The nanobody covers a helix, a neighbouring strand and an acidic loop on an archaeal non-specific serine/threonine protein kinase. All structures and outcomes here come from computational prediction, and none has been measured.

Target sequence: MAMSLSKRKRPHLEDKQVVQKSKTEEEVFDRPTFHALSKMIEKGTFDTLDYPICTGKEANVFRASTKNGFVAVKIYRTTAPVLKRMHKYMEGDNRFKDILHNKFEVMRAWARKEYKNLQVMHDAGCRVPAPILCDRNIVAMEFLGHEGVPYSTLKETGSLNPQRDFELILEDVAKLYAAEIVHADLSEFNILMDDRGPYLIDVGQAVLLSHPQAEDFLRHDVENLVKYFRHHGVKADLEECIKKVKGK

Starting nanobody: QVQLQESGGGLVQAGGSLRLSCAVSGSLRSINIMDWYRQAPGKQRELVASLLGDETPSYADSVKGRFTITRDNAKNTVYLQMNSLKPEDTAVYYCHALIFLGDGGFRLKSYWGQGTQVTVSS

The two are predicted to dock like this:
């Protein structure tokens, strides 16, 4: 199978019919990004930046090697469309009002937001990548994979035990709710599969329960989860799942 | 292994000039960014000049107009021409590069030279 280097896993070397796919991915690294990466290497956060393991509209995620294993390094794109979307999500929040006029400060605030969301979620006992370090448009976090190969998404491989995995994900959503946070982008595309349990990823859009739309976002998260798992043989009632998440 | 070797430092009177060189050797695929840093006694290391590919070089405000960074791709060498030197330019100057290794993959690593002393007397 010929895949993008960013989708599921690094292609096998004999499968390198990979033409030079995207000079745009290589151009994500502007001068400040290179300097931030250099600082992370100097501090020992990782030794080498290895491969892109996921390419998205907003960011690329790289595997990076350390003395003891691997870390994941998420690098947000600095293109105008990405910055404009981030600016839009931050409008109306008084914490960000002074930075919305500076594209680089918007990017820093967004990366910092994801880093802090990971910390809150990890501290709540949810299965998320442990955060390591954030600088500018870069978030370093736990590498979710086995022997250097990243785990696949729920969308890509499905679940070998749908009932168990559904319950584990709902339990994590309940832990987030108890910690007064909503993932706000939960779907089979943002869940990585490990035999011991699924992990929630891509938490940059998470919101506090105090957000005016938090309840709607929670409902949509649970709706997406229920819809996916019903198609895979799990019997689930949306309203019962929402009550369970809220501890009712 | 990749190595960076600085040369060209020394003692010079205020108003004088020096040209620093940084030669890059070893098994490498390409060099993305080449920088010069400096560290004065008791101060943090600071970026002086930066060259990313074919882009216009970037300079610290304190050296702009006096220092010029250039690159000779055939020799894998970067230069720092330092003119109109001042006593406050006294520091150890370090070459830094982010290099793609020649091991066939997308492997990016940071390398530092050992430094060369520049002393500007009044």
């Amino acid at each position: 199978m010929a895949m993008s280097l960013s989708k599921r896993k690094r292609p096998h070397l004999e499968d390198k019919q990979v033409v030079q796919k995207s000079k745009t991915e290589e151009e994500v690294f502007d001068r400040p990004t290179f300097h931030a990466l250099s600082k992370m290497i100097e501090k020992g956060t990782f030794d080498t930046l290895d491969y892109p393991i996921c390419t998205g509209k907003e960011a690329n995620v790289f595997r990076a090697s350390t003395k003891n294993g691997f870390v994941a390094v998420k690098i947000y794109r600095t293109t105008a469309p990405v910055l404009k979307r981030m600016h839009k999500y931050m409008e109306g929040d008084n914490r960000f009002k002074d930075i919305l006029h500076n594209k680089f400060e918007v990017m820093r605030a967004w990366a910092r937001k994801e880093y802090k969301n990971l910390q809150v979620m990890h501290d709540a006992g949810c299965r998320v990548p442990a955060p390591i370090l954030c600088d500018r448009n870069i978030v370093a976090m736990e590498f979710l994979g086995h022997e250097g190969v990243p785990y696949s998404t729920l969308k890509e491989t499905g679940s070998l035990n749908p009932q168990r995995d559904f319950e584990l994900i709902l339990e994590d959503v309940a832990k987030l709710y108890a910690a007064e946070i909503v993932h706000a982008d939960l779907s089979e595309f943002n869940i990585l599969m490990d035999d011991r349990g699924p992990y929630l990823i891509d938490v940059g859009q998470a919101v506090l329960l105090s957000h005016p739309q938090a309840e709607d976002f929670l409902r949509h998260d649970v709706e997406n989860l229920v819809k996916y798992f019903r198609h895979h043989g799990v019997k689930a009632d949306l309203e019962e799942c929402i009550k369970k998440v809220k501890g009712k | 292994q990749v190595q960076l070797q600085e040369s060209g430092g020394g003692l010079v009177q205020a108003g004088g000039s020096l040209r620093l060189s940084c030669a890059v050797s070893g098994s490498l695929r390409s060099i993305n960014i080449m920088d010069w840093y400096r560290q004065a006694p008791g101060k943090q290391r600071e970026l002086v000049a930066s060259l990313l590919g074919d882009e216009t070089p970037s300079y610290a405000d304190s050296v702009k107009g006096r220092f010029t960074i250039t690159r000779d791709n055939a020799k894998n060498t970067v230069y720092l021409q330092m003119n109109s030197l001042k006593p406050e330019d006294t520091a150890v100057y370090y070459c830094h590069a982010l290099i793609f290794l020649g091991d066939g993959g997308f492997r990016l690593k940071s390398y530092w030279g050992q430094g060369t002393q520049v002393t500007v007397s009044s």

Numbering runs sequentially along each chain, without an antibody scheme. Each mutant is built on the template, the best design so far.

The first mutant combines Leu98Thr and Gly105Arg in CDR3. Leu98 rests on the target's Phe34 and Ser38, while Gly105 has no lasting contact. Applied to this binder, the pair is predicted to be about neutral for binding, and the template stays. Thr98 keeps only Phe34, Arg105 finds no partner, and the binder's Leu52 picks up target Asp30. Leucine's extra reach apparently contributes little here.

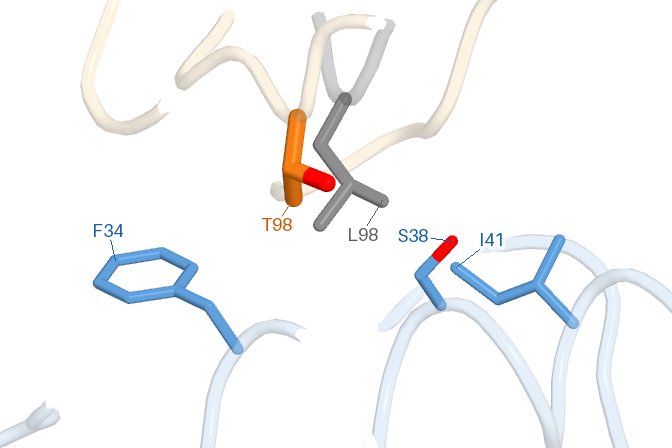
Leu98Thr beside target Phe34, Ser38 and Ile41, with the old side chain gray, the new one orange and the target blue. In every panel, a dashed line is a polar contact in that particular model; a bond that most other predictions lack is treated as absent in the text.

The next mutant carries Ser50Ala in CDR2 with Phe106Tyr and Leu108Met in CDR3. Ser50 grazes target Arg31 and His35, Phe106 lies against target Phe62, and Leu108 touches target Phe34 while pairing backbones with target Leu49. These edits are expected to weaken the complex and are dropped. The mutant has no reliable predicted placement, so contacts cannot show which edit is responsible.

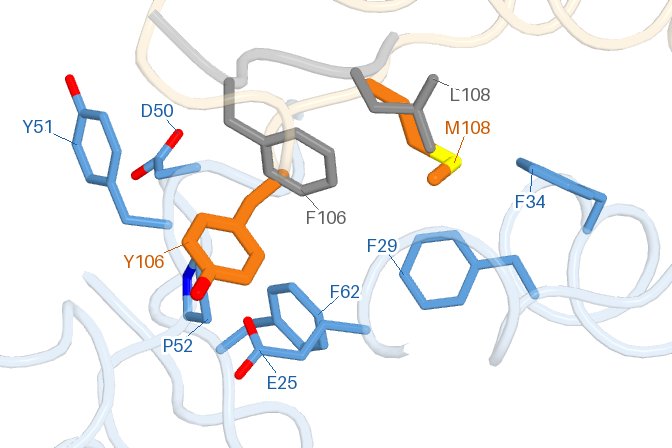
Phe106Tyr and Leu108Met, laid onto the template's pose, near target Phe29, Phe34 and Phe62.

Ser50Gly, Leu52Ile and Glu55Val all fall in CDR2. Ser50 lies at the edge of contact, Leu52 sits against target Arg31 and Phe34, and Glu55 forms a salt bridge with that arginine. This form of the binder is predicted to grip less tightly and is set aside. Its position on the target is uncertain. Stripping polar groups from around Arg31 may contribute, as may the altered branching at 52.

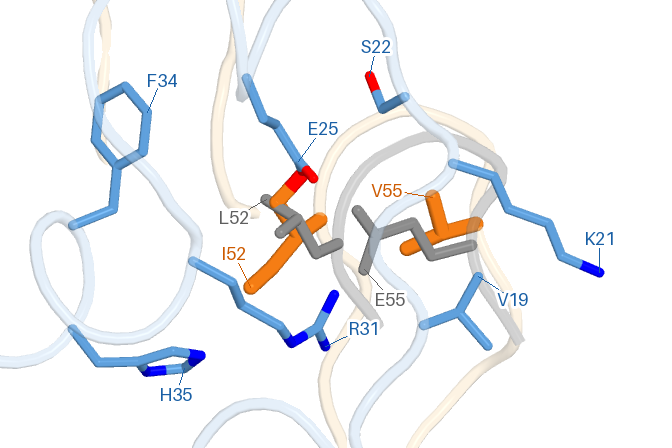
Leu52Ile and Glu55Val with target Arg31, Phe34 and His35.

Glu55Asp and Thr56Ile in CDR2 come with Lys109Arg in CDR3. Glu55 and the backbone at Thr56 both bond to target Arg31, and Lys109 leans on target Thr48. The modelled interaction is essentially unaffected, so the template is retained. The shorter Asp55 only brushes Arg31, suggesting that the salt bridge is dispensable, and Ile56 preserves the backbone hydrogen bond. Arg109 skims target Asp47 and Thr48, while the binder's Phe106 adds target Tyr51.

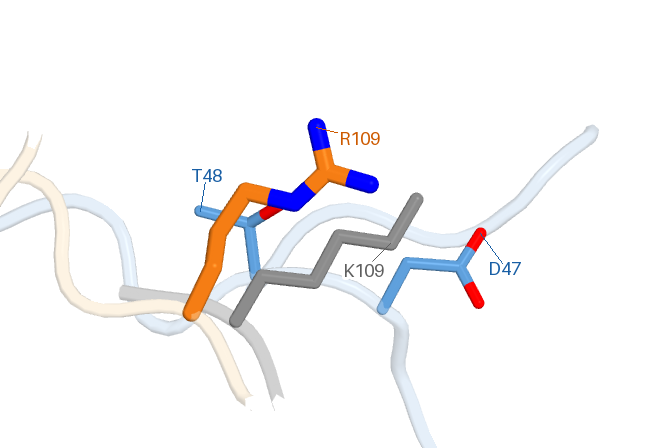
Lys109Arg next to target Asp47 and Thr48.

Asp35Thr in CDR1 is combined with Ser50Gly and Glu55Asp. Asp35 hydrogen-bonds to target His35, and the other two residues face target Arg31. Relative to the template, the edits weaken the predicted association and are discarded. No dependable pose emerges. Since Asp55 is tolerated in the preceding mutant, the likelier causes are the loss of the histidine's partner or the glycine at 50.

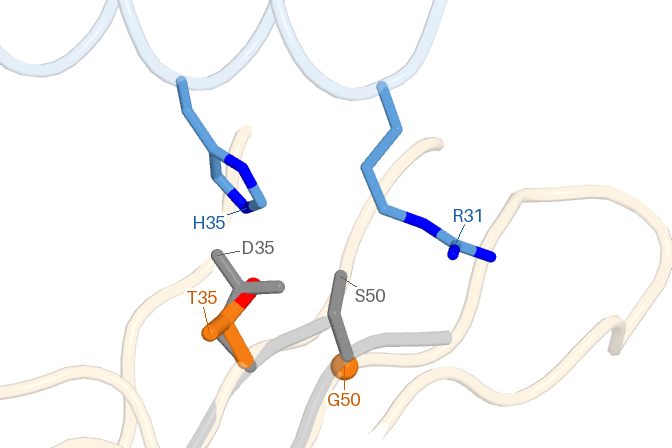
Ser50Gly and Asp35Thr, laid onto the template's pose, by target Arg31 and His35.

Leu108Pro alters the CDR3 residue that touches target Phe34 and bonds backbone to backbone with target Leu49. Applied alone, it is predicted to be detrimental to binding and is not kept. The mutant cannot be placed with confidence. Proline lacks an amide hydrogen and restricts the backbone, so it probably disrupts pairing with the target's strand.

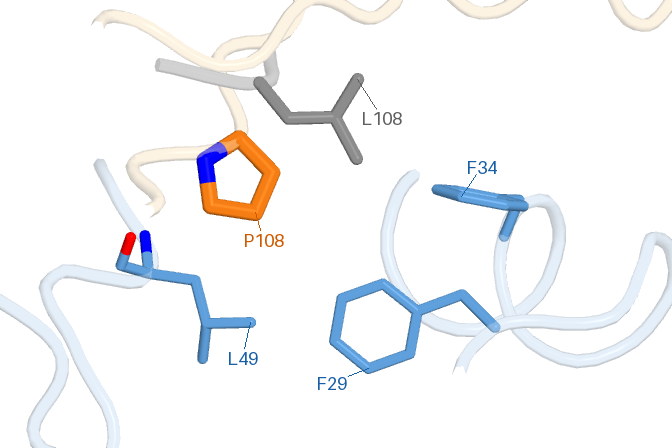
Leu108Pro among target Phe29, Phe34 and Leu49.

Asn32Gln in CDR1 accompanies Gly53Ser in CDR2. Asn32 contacts target Phe34, and Gly53 has no regular partner. The pair is expected to strengthen the complex, and this mutant becomes the template. Gln32 still meets Phe34 and Ser53 remains free. The binder's Phe106 gains target Tyr51, but the Glu55 salt bridge and the contact of Lys109 with target Thr48 disappear. These shifts do not clearly explain the gain.

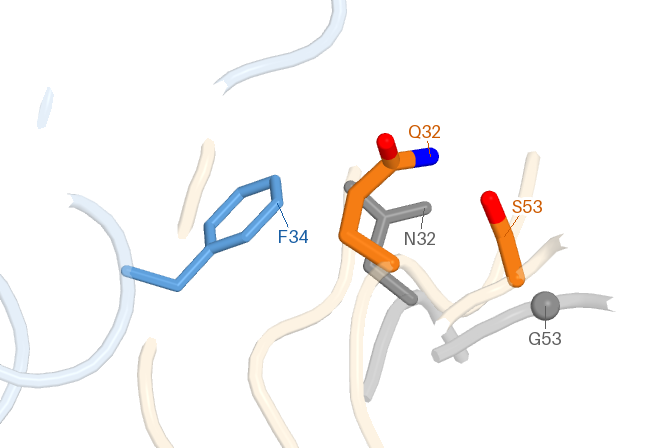
Asn32Gln and Gly53Ser, with target Phe34.

Leu98Phe changes a CDR3 residue that now touches only target Phe34. The Phe98 form is predicted to grip more tightly and is carried forward. Its ring spans target Phe34, Leu37, Ser38 and Ile41, and the binder's Leu108 reaches target Phe29, although Ser50 loses a backbone hydrogen bond to target Arg31. The larger side chain probably covers a mostly hydrophobic helix face that leucine leaves partly open.

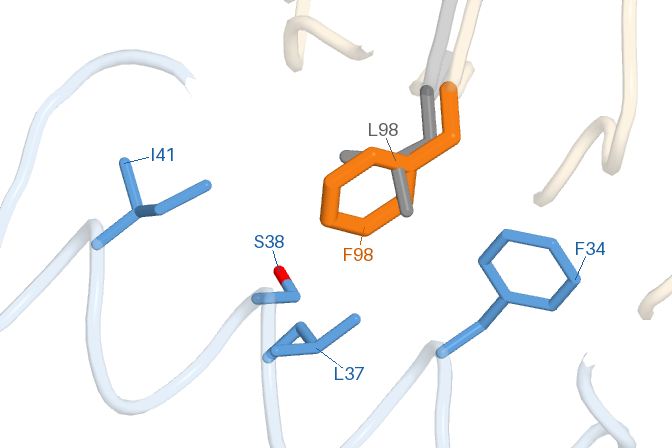
Leu98Phe against target Phe34, Leu37, Ser38 and Ile41.

Ser50Asp, Phe98Thr and Phe106Asn are made together. Ser50 hydrogen-bonds to target Arg31, Phe98 covers the helix face, and Phe106 nestles against target Tyr51, Pro52 and Phe62. The computed interaction suffers greatly, and the template stands. No trustworthy pose is found. Trading two aromatic rings for small polar groups plausibly removes much of the hydrophobic contact, though the new charge at 50 could also matter.

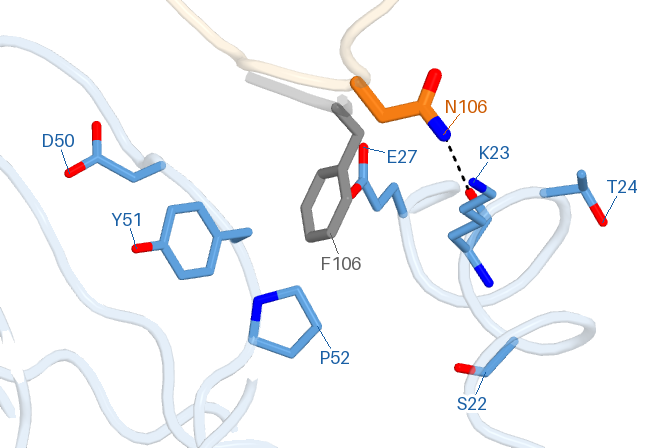
Phe106Asn near target Asp50, Tyr51 and Pro52.

Ile33Leu in CDR1 joins Gly105Pro and Ser110Met in CDR3. Ile33 contacts target Arg31, Phe34 and His35, Gly105 is free, and Ser110 just reaches target Ile41. Relative to the template, the trio greatly strengthens the predicted association, and all three edits are adopted. Leu33 keeps only Phe34, and Pro105 has no steady partner. Met110 lies along target Ser38, Ile41 and Glu42, and framework Trp112 now rests on Glu42 and hydrogen-bonds to it. Methionine may extend coverage of the helix and proline may stiffen the loop, but their shares cannot be separated.

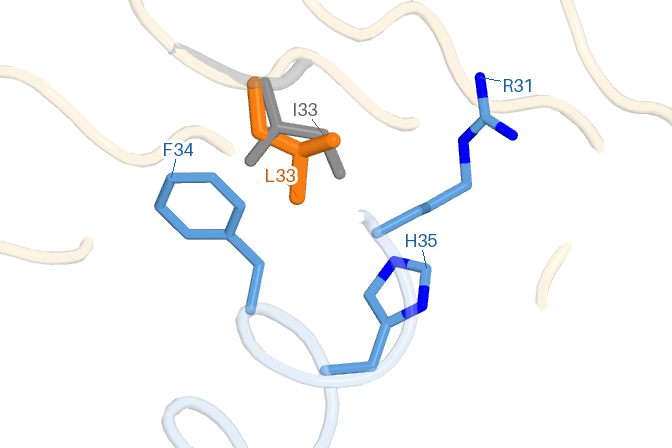
Ile33Leu with target Arg31, Phe34 and His35.

Leu28Ile in CDR1 comes with Asp54Ser and Ser58Ala in CDR2. Of the old residues, only Ser58 holds a contact, with target Arg31. The set is predicted to be roughly neutral for binding and is not taken up. Ile28 and Ser54 make no lasting contact, while Ala58 still meets the arginine, so the hydroxyl at 58 seems unnecessary.

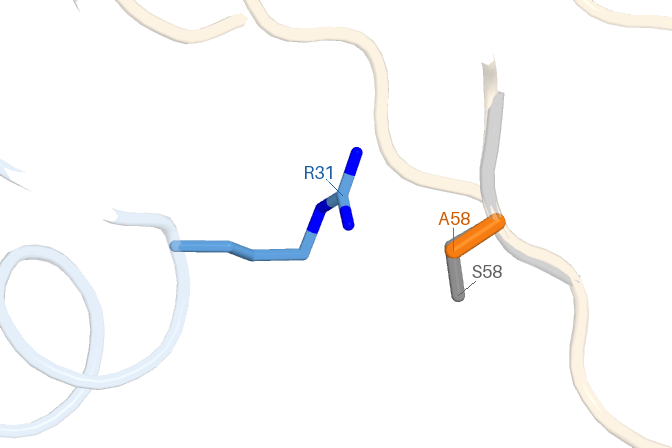
Ser58Ala beside target Arg31, with the old binder laid onto the new pose.

Asp54Ser is next combined with Phe100Leu and Gly102Ala in CDR3. None of the old residues touches the target consistently. The edits are expected to strengthen the complex and enter the template. Ser54 now hydrogen-bonds to target Glu27, Leu100 grazes target Val28, and Ala102 stays free. Elsewhere on the binder, Gln32 bonds to the backbone of Val28, Leu52 meets Glu27, and Ser50 regains its backbone bond to target Arg31. Removing a negative charge may ease the approach to the acidic loop. However, the same serine brings no gain in the preceding mutant, so the accompanying edits probably matter.

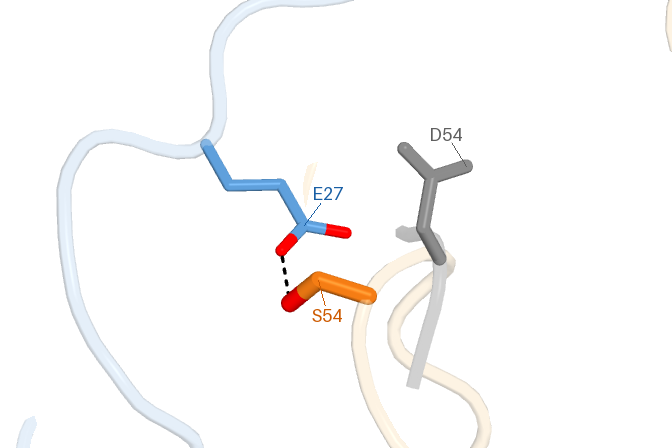
Asp54Ser by target Glu27, with the old binder laid onto the new pose.

Arg29Val, Ser53Asn and Phe98Leu span all three CDRs. Arg29 is free, Ser53 now has a backbone hydrogen bond with target Glu27, and Phe98 covers the helix face. This form is predicted to hold the target less tightly and is dropped. Val29 and Asn53 have no steady partners, and Leu98 retreats to target Phe34 alone. The binder's Leu33 gains target His35, but the recently added contacts of Gln32, Ser50 and Leu52 vanish. The result fits the earlier preference for phenylalanine at 98, although looser contact with the acidic loop may contribute.

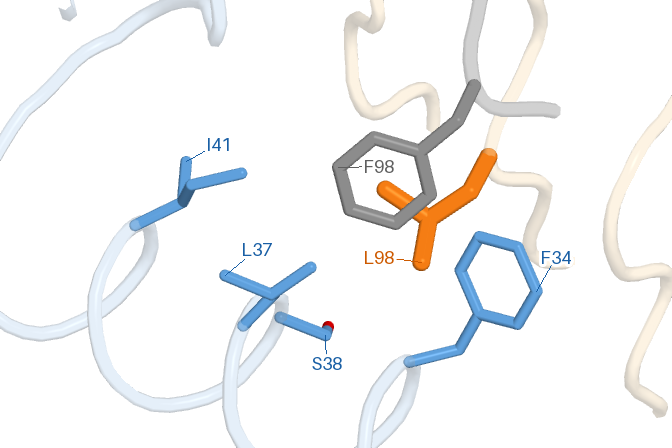
Phe98Leu facing target Phe34, Leu37, Ser38 and Ile41.

Arg29His replaces a CDR1 residue with no regular contact. The modelled interaction is about the same, and the template keeps its arginine. His29 brushes target Lys21 and Ser22, the binder's Gln32 gains target Glu27, and framework Arg71 loses a salt bridge with target Glu25. Position 29 appears peripheral.

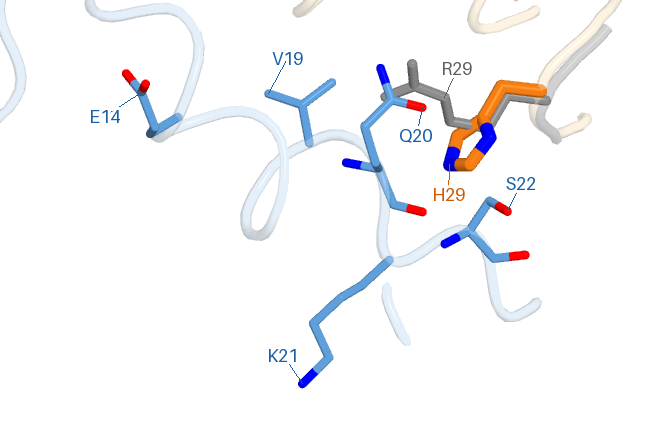
Arg29His near target Lys21 and Ser22.

Ser53Arg in CDR2 is joined by Arg107Tyr and Leu108Ile in CDR3. Ser53 bonds to target Glu27, Arg107 skims the target strand from Thr48 to Asp50, and Leu108 contacts target Phe29, Phe34 and Leu49. Relative to the template, the edits weaken the predicted association and are left out. Arg53 loses the bond and only grazes target Glu26, Phe29 and Phe34, while Tyr107 settles on Asp50. Ile108 preserves the backbone pairing, but its side chain retains only Phe29. The same contacts of Gln32, Ser50 and Leu52 disappear again. Bulk at 53 and altered branching at 108 are both plausible causes.

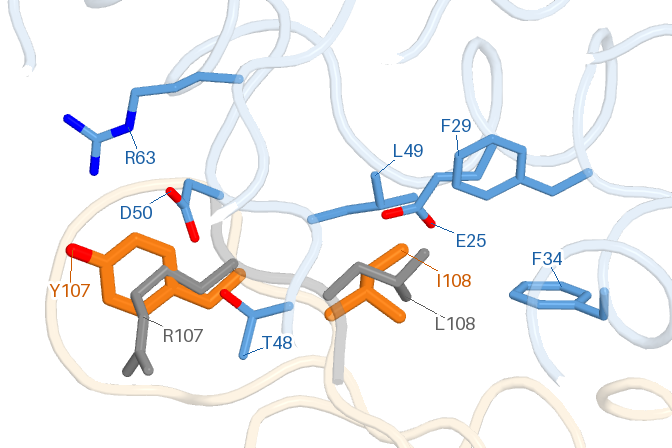
Leu108Ile and Arg107Tyr with target Phe29, Phe34, Leu49 and Asp50.

The best design carries Asn32Gln, Ile33Leu, Gly53Ser, Asp54Ser, Leu98Phe, Phe100Leu, Gly102Ala, Gly105Pro and Ser110Met. It is predicted to bind far better than the starting nanobody, with a confidently modelled interface.

Final sequence: QVQLQESGGGLVQAGGSLRLSCAVSGSLRSIQLMDWYRQAPGKQRELVASLLSSETPSYADSVKGRFTITRDNAKNTVYLQMNSLKPEDTAVYYCHAFILLADGPFRLKMYWGQGTQVTVSS

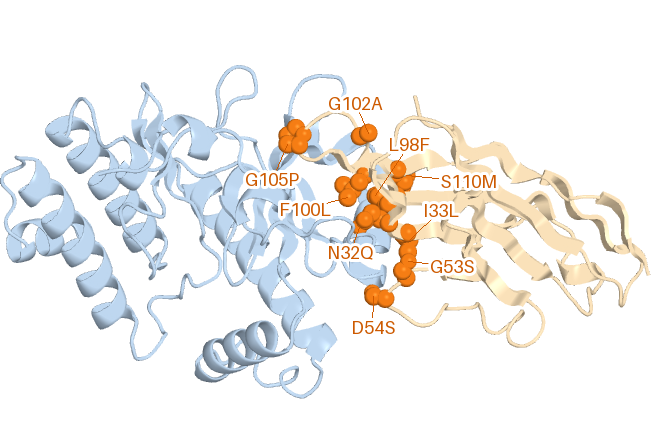
The final complex, with the target pale blue, the binder pale orange and side chains that differ from the start as orange spheres.

Against this target, the predictions favor large hydrophobic side chains along the helix face from Phe34 to Ile41. Phenylalanine at binder position 98 has the clearest support, with Met110 beside it as part of a favorable combination. They also favor keeping Phe106 against target Tyr51, Pro52 and Phe62, and Leu108 with its backbone paired to target Leu49.

Around this core, the preferred design uses Gln32, Ser53 and Ser54 to hydrogen-bond with the acidic loop. Ser50 and Leu52 meet target Arg31, Asp35 pairs with target His35, and Arg45 and Trp112 engage target Glu42. Binder positions 29, 56, 58 and 109 tolerate the substitutions tried. The predictions argue against proline at 108 and, on evidence from combined edits only, against shrinking the aromatics at 98 and 106, enlarging Ser53 or replacing Ser50.